The target is the hemerythrin-like metal-binding protein of Turneriella parva.

Target sequence: MEMPEWRSEYSVGVPEIDAQHQHLFALAATLAESVRSSSGQANLKAVLDELVCYANEHFAFEEVIMEKINYEHLMYHQKMHEFMRTRINLLSAQLDKGLLTENELAEFMETWLTEHIIMEDMRYIAAVAKQETGKGKP

Starting binder sequence: SKEELRAEVRRLFENDPKELFAILDDLIDKVKSGEASKAEIDKLFDSGMEVLRVAIEQKGPLSEPQREVVALIMN

The predicted pose of the binder on its target:
């Protein structure tokens, strides 16, 4: 299991978004550590709950930005966030019922963070960058 | 095949994005039924995210990194 790590090339030039992405990487790493440490399901669940809560706050923050710039694909990105939210909540419920292993959850969260949040966020954030430069700001 | 899927997604996107969202909601409902394994859940959500990516690419400008991702997916 690979521990996700923040890299400078993930920066989008918006400090608050960068800070939120960094925190999500830290939460994912803590989740993976909880699985390796065998410290018990209670610790894993607490980390997952915090990650879910923070992810929802992060999604809301991004949607406000997309509204402010009149991002052409806002509705599609909101649907992507709904998919991600629903998927995490379903897996959390399955973990509670013993229908999902801790390793399966950790693998999902690692993939979810690295493949979905980074790649999908880059699309709208690229639009933010183009709009900022298009306004002629040095 | 993936090419046939991409063509069908393009057709749906051209007609009505609400129809596309309804299909995606049906996928979510299948997951919520509790009958799907983790692998099936991953495939359904990954397919849904791919459909959304294709829809976005048909409606707006693509960055160079986005074009590279599309090329990888279509191959």
């Amino acid at each position: 299991m690979e521990m996700p790590e923040w890299r400078s090339e993930y920066s989008v030039g918006v400090p608050e978004i960068d800070a939120q992405h960094q925190h999500l990487f830290a939460l994912a790493a803590t989740l993976a550590e909880s699985v390796r440490s065998s410290s018990g399901q209670a610790n894993l669940k607490a980390v997952l709950d915090e990650l879910v809560c923070y992810a929802n706050e992060h999604f809301a923050f991004e949607e406000v930005i997309m509204e402010k710039i009149n991002y052409e694909h806002l509705m599609y990105h909101q649907k992507m966030h709904e998919f991600m939210r629903t998927r995490i909540n379903l897996l959390s419920a399955q973990l509670d019922k013993g229908l999902l292993t801790e390793n399966e959850l950790a693998e999902f969260m690692e993939t979810w963070l690295t493949e979905h949040i980074i790649m999908e966020d880059m699309r709208y954030i690229a639009a933010v960058a183009k709009q900022e430069t298009g306004k002629g700001k040095p | 095949s993936k090419e046939e899927l991409r063509a069908e997604v393009r057709r749906l996107f051209e007609n009505d994005p609400k129809e596309l969202f309804a299909i995606l909601d049906d996928l979510i409902d299948k997951v919520k039924s509790g009958e799907a394994s983790k692998a099936e859940i991953d495939k359904l959500f990954d397919s849904g995210m791919e459909v959304l990516r294709v829809a976005i690419e048909q409606k707006g400008p693509l960055s160079e990194p986005q074009r590279e991702v599309v090329a990888l997916i279509m191959n």

All structures and binding outcomes here are computed predictions, with no measurements behind them.

## Variant 1: Ala55Lys

Binder Ala55, in helix 3, packs against target Tyr76. With Ala55Lys, the predicted association deteriorates sharply. No reliable binding pose emerges, perhaps because a long, charged side chain fits poorly against the aromatic ring. The starting binder remains the parent sequence.

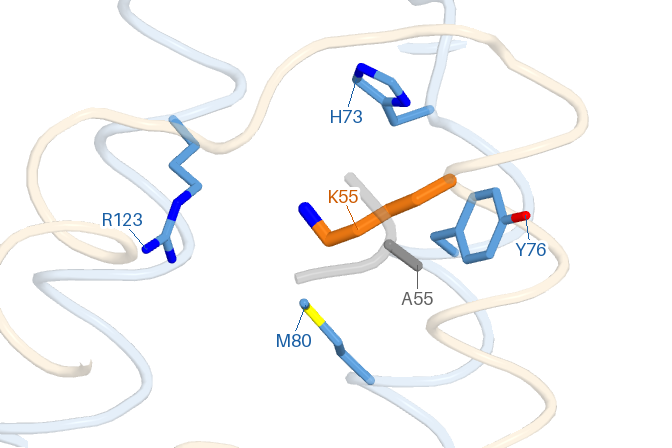
Ala55Lys laid onto the earlier pose near target His73, Tyr76, Met80 and Arg123, with the old side chain gray, the new one orange and target residues blue. The close-ups each come from a single predicted structure, whose polar contacts are dashed; a bond that most other predictions lack is treated as absent in the text.

## Variant 2: Leu52His

Leu52, also in helix 3, rests on target Tyr76, Lys79 and Met80. The prediction is that Leu52His greatly reduces binding. The binder finds no dependable placement, suggesting that a polar ring cannot replace leucine in this largely nonpolar contact. The mutation is dropped.

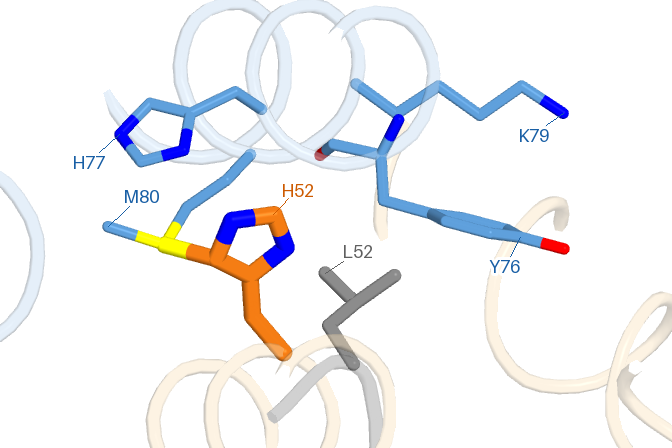
Leu52His near target Tyr76, His77, Lys79 and Met80.

## Variant 3: Asp29Lys

Asp29, in helix 2, has no lasting target contact. If the binder acquires Asp29Lys, the complex is expected to be much more stable, and this becomes the parent sequence.

Lys29 makes no lasting contact either, but the pose shifts. Binder Arg6 forms a salt bridge with target Glu115, while binder Val70 and Ile73 pack on target Tyr76 and Phe83, respectively. Binder Pro17 and Phe21 leave target Tyr76. The charge reversal may favor this arrangement indirectly.

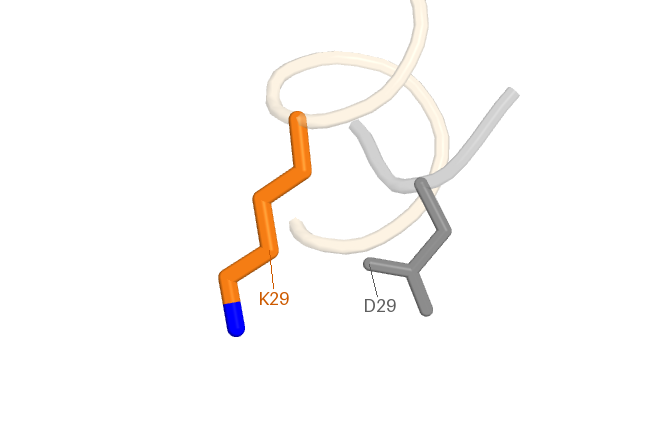
Asp29Lys, with the old binder laid onto the new pose and no target residue close enough to draw.

## Variant 4: Leu62Phe + Ile73Leu

Loop residue Leu62 grazes target Tyr76, and Ile73, in helix 4, packs on target Phe83. The pair is predicted to be highly detrimental to binding. Neither new residue holds a contact, and the pose shifts, breaking the bridge from binder Arg6 to target Glu115. Either mutation could be responsible, and neither is kept.

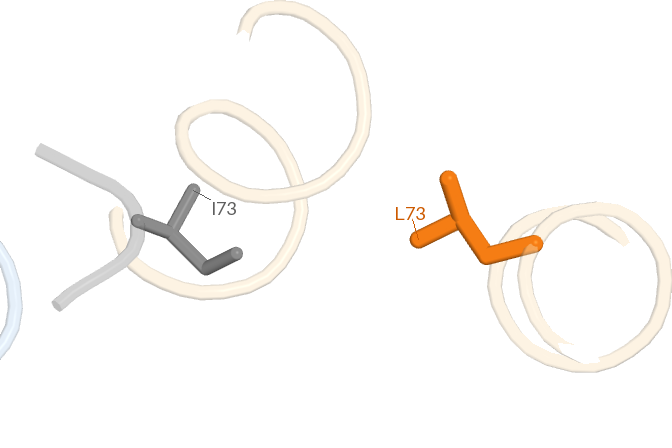
Ile73Leu, with the old binder laid onto the new pose and no target residue within drawing range.

## Variant 5: Ala22Lys + Val54Ile + Ala55Val

Of these binder residues, only Ala55 steadily touches the target, at Tyr76. With all three mutations, the modelled association improves, giving a new parent sequence.

Val55 still meets target Tyr76, while Lys22 and Ile54 make no steady contact. Binder Arg6 gains packing on target Met119, and binder Val70 leaves target Tyr76. Valine's compact nonpolar branch plausibly suits the ring, though the credit cannot be divided.

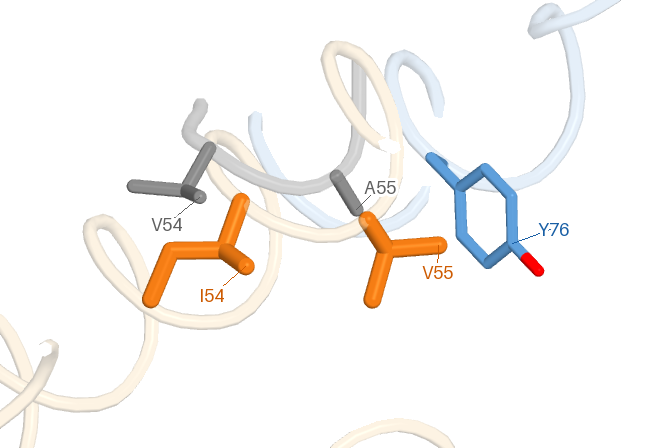
Ala55Val + Val54Ile near target Tyr76.

## Variant 6: Asn75Tyr

Asn75, the binder's last residue, only brushes target Lys79. The computed verdict is that Asn75Tyr strongly reduces binding. Tyrosine makes the same faint contact, leaving the loss unexplained. The parent sequence stands.

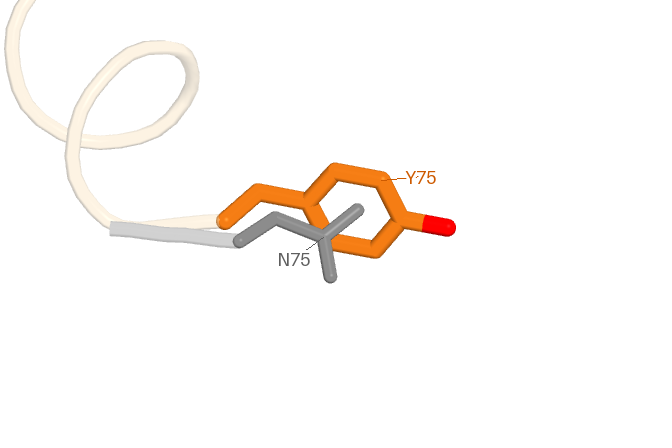
Asn75Tyr, with no target residue near enough to show.

## Variant 7: Val31Phe + Ile73Leu

Val31, in helix 2, packs on target Leu90, and Ile73 on target Phe83. With these mutations the complex is expected to be more stable, and both enter the parent sequence.

Phe31 keeps the contact with target Leu90, while Leu73 only skims target Lys79 and Phe83. Binder Lys38 and Phe45 lose contact with target Leu100 and Leu90, respectively. The larger ring at 31 may cover the target leucine better, but its effect is not isolated.

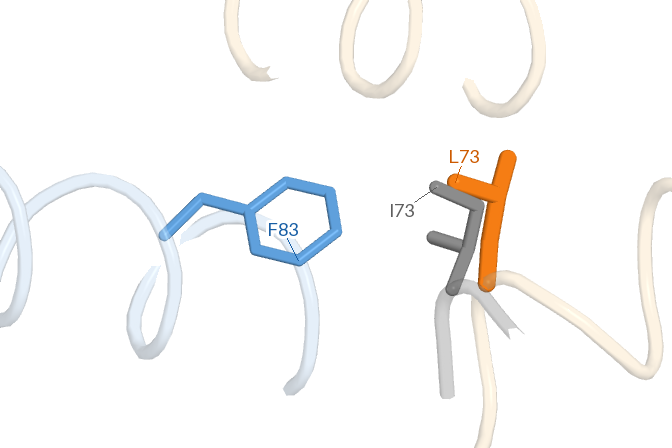
Ile73Leu near target Phe83.

## Variant 8: Lys2Arg + Phe45Tyr + Leu73Phe

Lys2, in helix 1, bridges to target Glu115 and touches Thr111, near the like-charged Arg87. Phe45, in helix 3, packs on target Phe83, Thr86 and Arg87, and Leu73 lies at the interface edge. The combination is predicted to harm binding and is discarded.

Arg2 hydrogen-bonds to target Thr111 but loses the salt bridge, and Tyr45 loses target Thr86. Phe73 packs on target Phe83. The added hydroxyl at 45 may be awkward in a nonpolar contact.

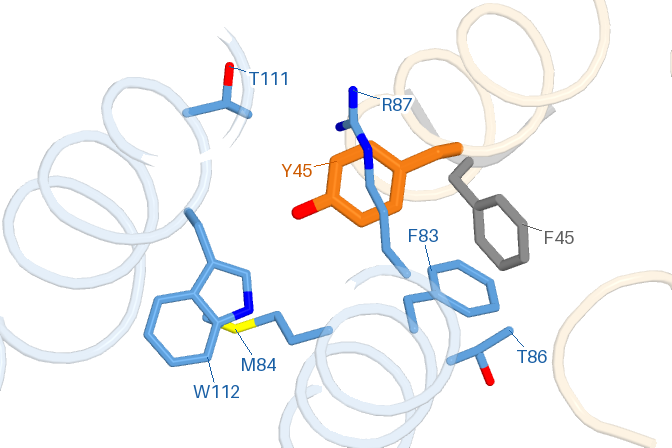
Phe45Tyr near target Phe83, Met84, Thr86 and Arg87.

## Variant 9: Lys38Ala + Phe45Ser + Arg53Gln

In helix 3, Lys38 has no steady partner, Phe45 covers target Phe83, Thr86 and Arg87, and Arg53 leans on target Met119. With these mutations, the predicted association worsens greatly, so the parent sequence stays.

Ala38 reaches target Leu90 and Gln53 retains target Met119, but Ser45 loses target Thr86. Replacing a broad ring with a small polar group probably leaves the patch underfilled.

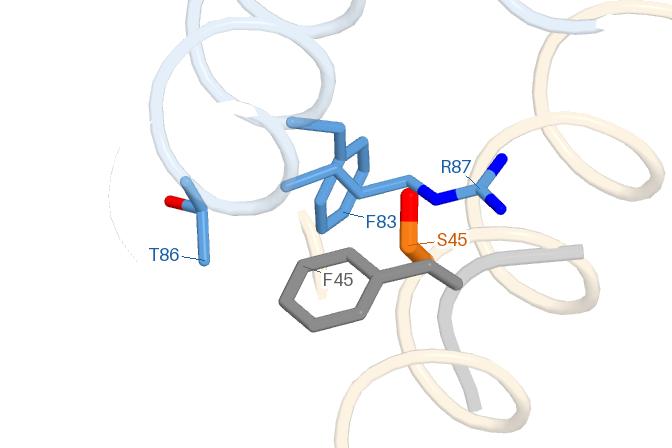
Phe45Ser near target Phe83, Thr86 and Arg87.

## Variant 10: Phe45Ser + Ile56Gln

Phe45 sits on the target's Phe83 patch. Binder Ile56 packs on target His73, Tyr76 and Met80, with a backbone hydrogen bond to His73. The prediction is a large drop in binding, and the pair is rejected.

Ser45 hardly reaches its neighbors. Gln56 hydrogen-bonds to target Arg123 but gives up Tyr76, Met80 and the backbone bond. One new polar contact apparently cannot repay the lost packing.

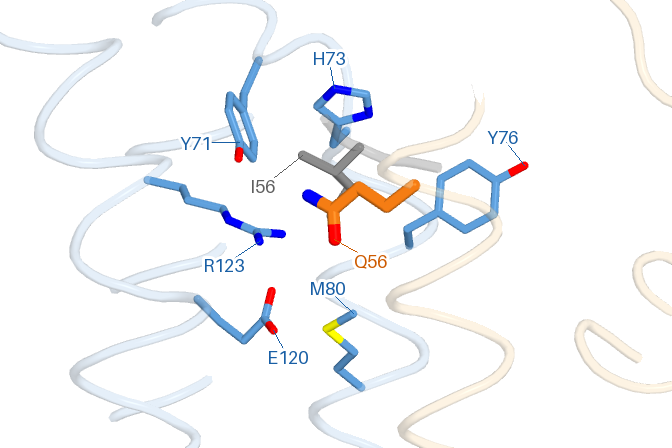
Ile56Gln near target His73, Tyr76, Met80 and Arg123.

## Variant 11: Leu52Trp

Leu52 now rests on target Lys79, Met80 and Phe83. Given Leu52Trp, the complex is expected to be far less stable. Trp52 trades target Phe83 for Tyr76, suggesting that it is too bulky to sit as leucine does. Leucine stays.

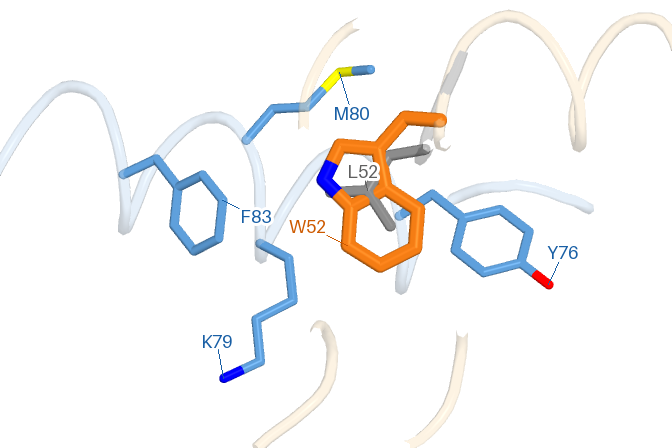
Leu52Trp near target Tyr76, Lys79, Met80 and Phe83.

## Variant 12: Lys2Leu + Phe45Met

Lys2 pairs with target Glu115, and Phe45 packs on target Phe83, Thr86 and Arg87. These mutations are predicted to be roughly neutral for binding, and are not adopted.

Leu2 forfeits the salt bridge but also removes a positive charge near target Arg87. Met45 keeps all of phenylalanine's partners, suggesting that nonpolar bulk matters more here than aromaticity.

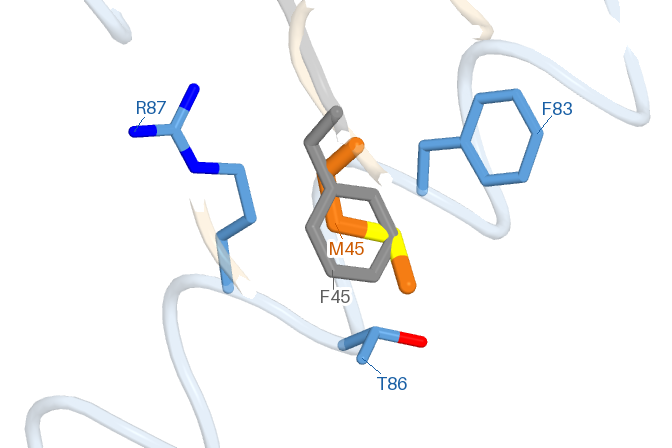
Phe45Met near target Phe83, Thr86 and Arg87.

## Variant 13: Ile41Trp + Met49Leu

In helix 3, Ile41 grazes target Leu90, and Met49 packs on target Met80 and Phe83. With both mutations, the modelled association holds about steady. Leu49 preserves those contacts, as befits a similar hydrophobic residue. Trp41 packs on target Leu90 and Gln94 without a net gain, so the parent sequence is unchanged.

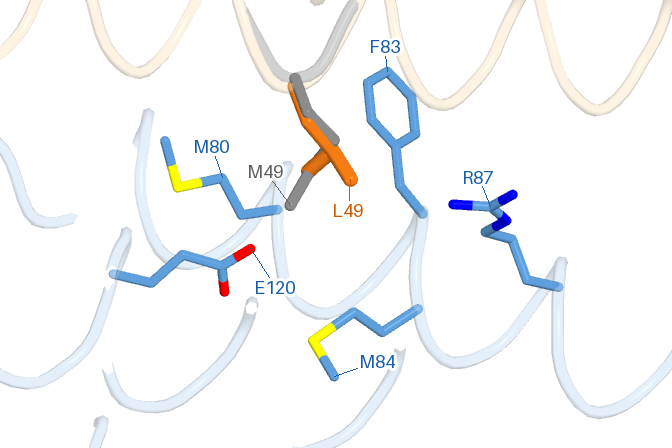
Met49Leu near target Met80, Phe83 and Met84.

## Variant 14: Leu73Phe

Leu73 lightly touches target Lys79 and Phe83. The computed verdict is that Leu73Phe does little to binding, and it is not kept. Phe73 packs on target Phe83 and makes a backbone hydrogen bond to target Lys79, while binder Met74 loses its own, perhaps an even trade. This points to Arg2 or Tyr45 as the trouble in variant 8.

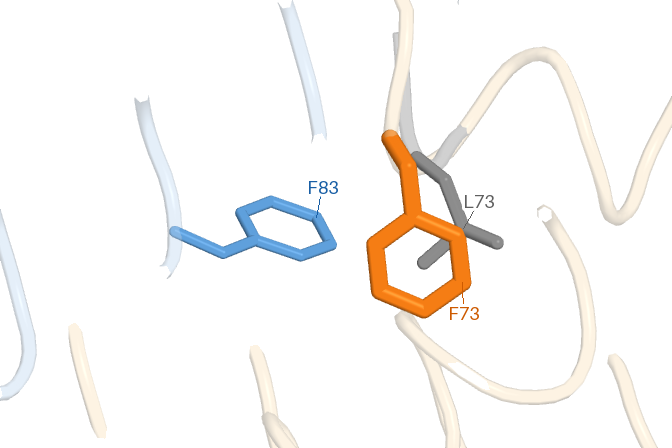
Leu73Phe near target Phe83.

## Variant 15: Arg53Glu + Ile56Val

Arg53 contacts target Met119, and Ile56 sits against target His73, Tyr76 and Met80. With this pair, the complex is expected to be much less stable. No convincing pose forms. Glutamate may be repelled by target Glu115 and Glu120, and valine may leave a gap. Both are dropped.

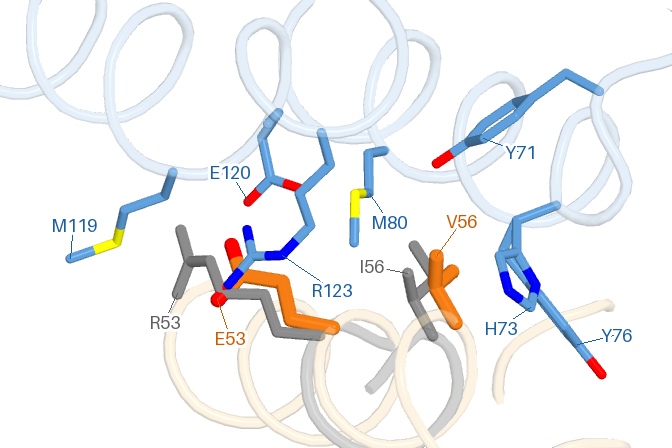
Arg53Glu + Ile56Val laid onto the earlier pose near target His73, Tyr76, Met80, Met119 and Glu120.

## Variant 16: Leu52Gly + Arg53Lys

Leu52 packs on target Lys79, Met80 and Phe83, and Arg53 on target Met119. The pair is predicted to damage binding severely and is set aside. The model cannot place the binder reliably. Lysine conserves the charge, so suspicion falls on glycine, which removes the packing and can weaken a helix.

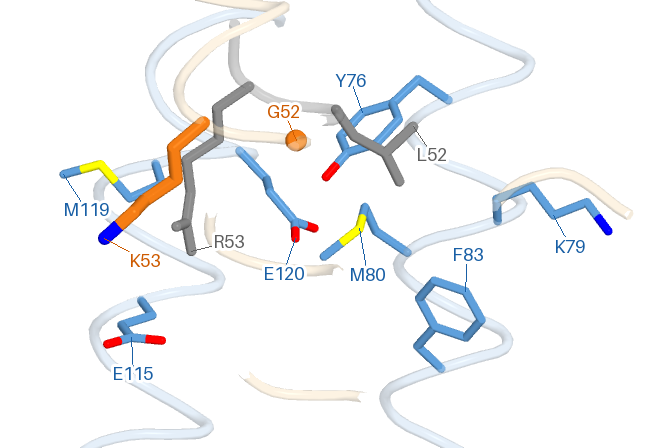
Leu52Gly + Arg53Lys near target Lys79, Met80, Phe83 and Met119.

## Variant 17: Asp42Ser + Arg53Leu + Leu73Val

Asp42, in helix 3, forms a salt bridge with target Arg87. Arg53 touches target Met119, and Leu73 skims target Lys79 and Phe83. With these mutations, the predicted association weakens, and the parent sequence stays.

Ser42 scarcely reaches target Arg87. Leu53 adds target Met80, Val73 packs on target Phe83, and binder Lys38 bridges to target Glu104. The lost charges at 42 and 53 may outweigh these gains.

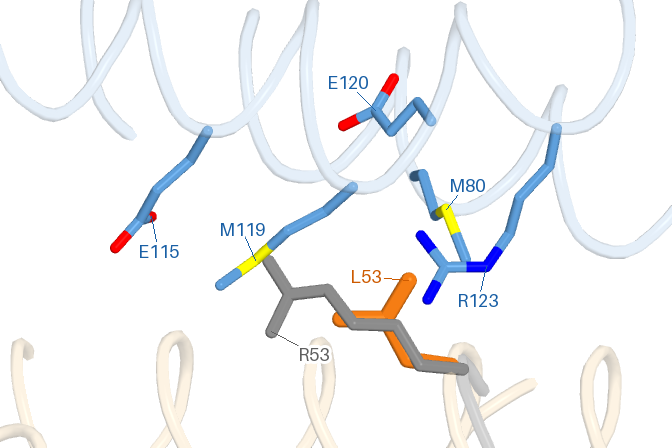
Arg53Leu near target Met80, Glu115, Met119 and Glu120.

## Variant 18: Lys38Tyr + Met49Val + Leu52Trp

Lys38 lacks a steady contact, while Met49 and Leu52 share target Met80 and Phe83. The prediction is greatly reduced binding, and the variant is rejected. No trustworthy pose appears. Trp52, already costly alone, is the likeliest cause, and the shorter Val49 may add to it.

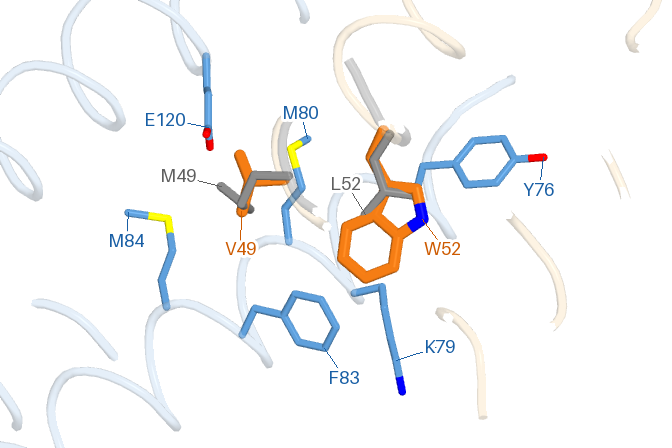
Met49Val + Leu52Trp near target Tyr76, Lys79, Met80 and Phe83.

## What the predictions favor

The best design is variant 7, carrying Ala22Lys + Asp29Lys + Val31Phe + Val54Ile + Ala55Val + Ile73Leu. Its modelled interface is confident, and it is predicted to bind far better than the starting binder.

Final sequence: SKEELRAEVRRLFENDPKELFKILDDLIKKFKSGEASKAEIDKLFDSGMEVLRIVIEQKGPLSEPQREVVALLMN

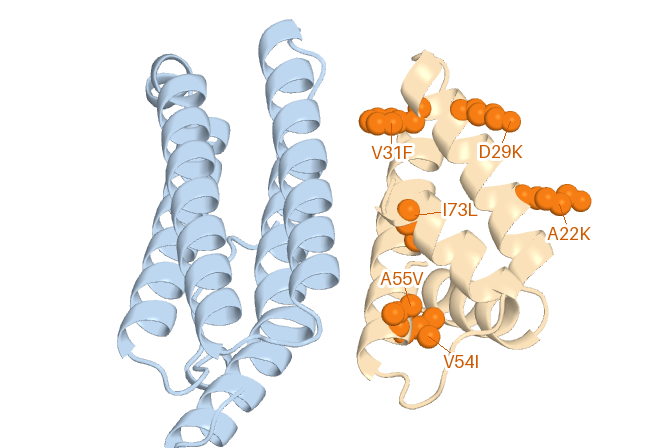
The final complex, with the target pale blue, the binder pale orange and side chains that differ from the start as orange spheres.

The predictions favor a hydrophobic face on binder helix 3, laid along target Tyr76, Met80 and Phe83. That means phenylalanine or perhaps methionine at 45, methionine or leucine at 49, leucine at 52, a small nonpolar residue at 55 and isoleucine at 56. Binder Phe31 and Met74 extend the packing to target Leu90 and Met75, respectively.

Complementary charges surround this face. Binder Asp42 and Asp46 meet target Arg87, binder Glu57 meets target Arg123, and binder Lys2 and Arg6 meet target Glu115, although Lys2 appears replaceable. Binder Arg53, on target Met119, seems worth keeping. So does Lys29, which brings a large predicted gain without steadily touching the target.

The predictions disfavor histidine or tryptophan at 52, lysine at 55 and tyrosine at 75. From combined mutations, they also caution against glycine at 52, polar groups at 45 or 56, and losing the acid at 42.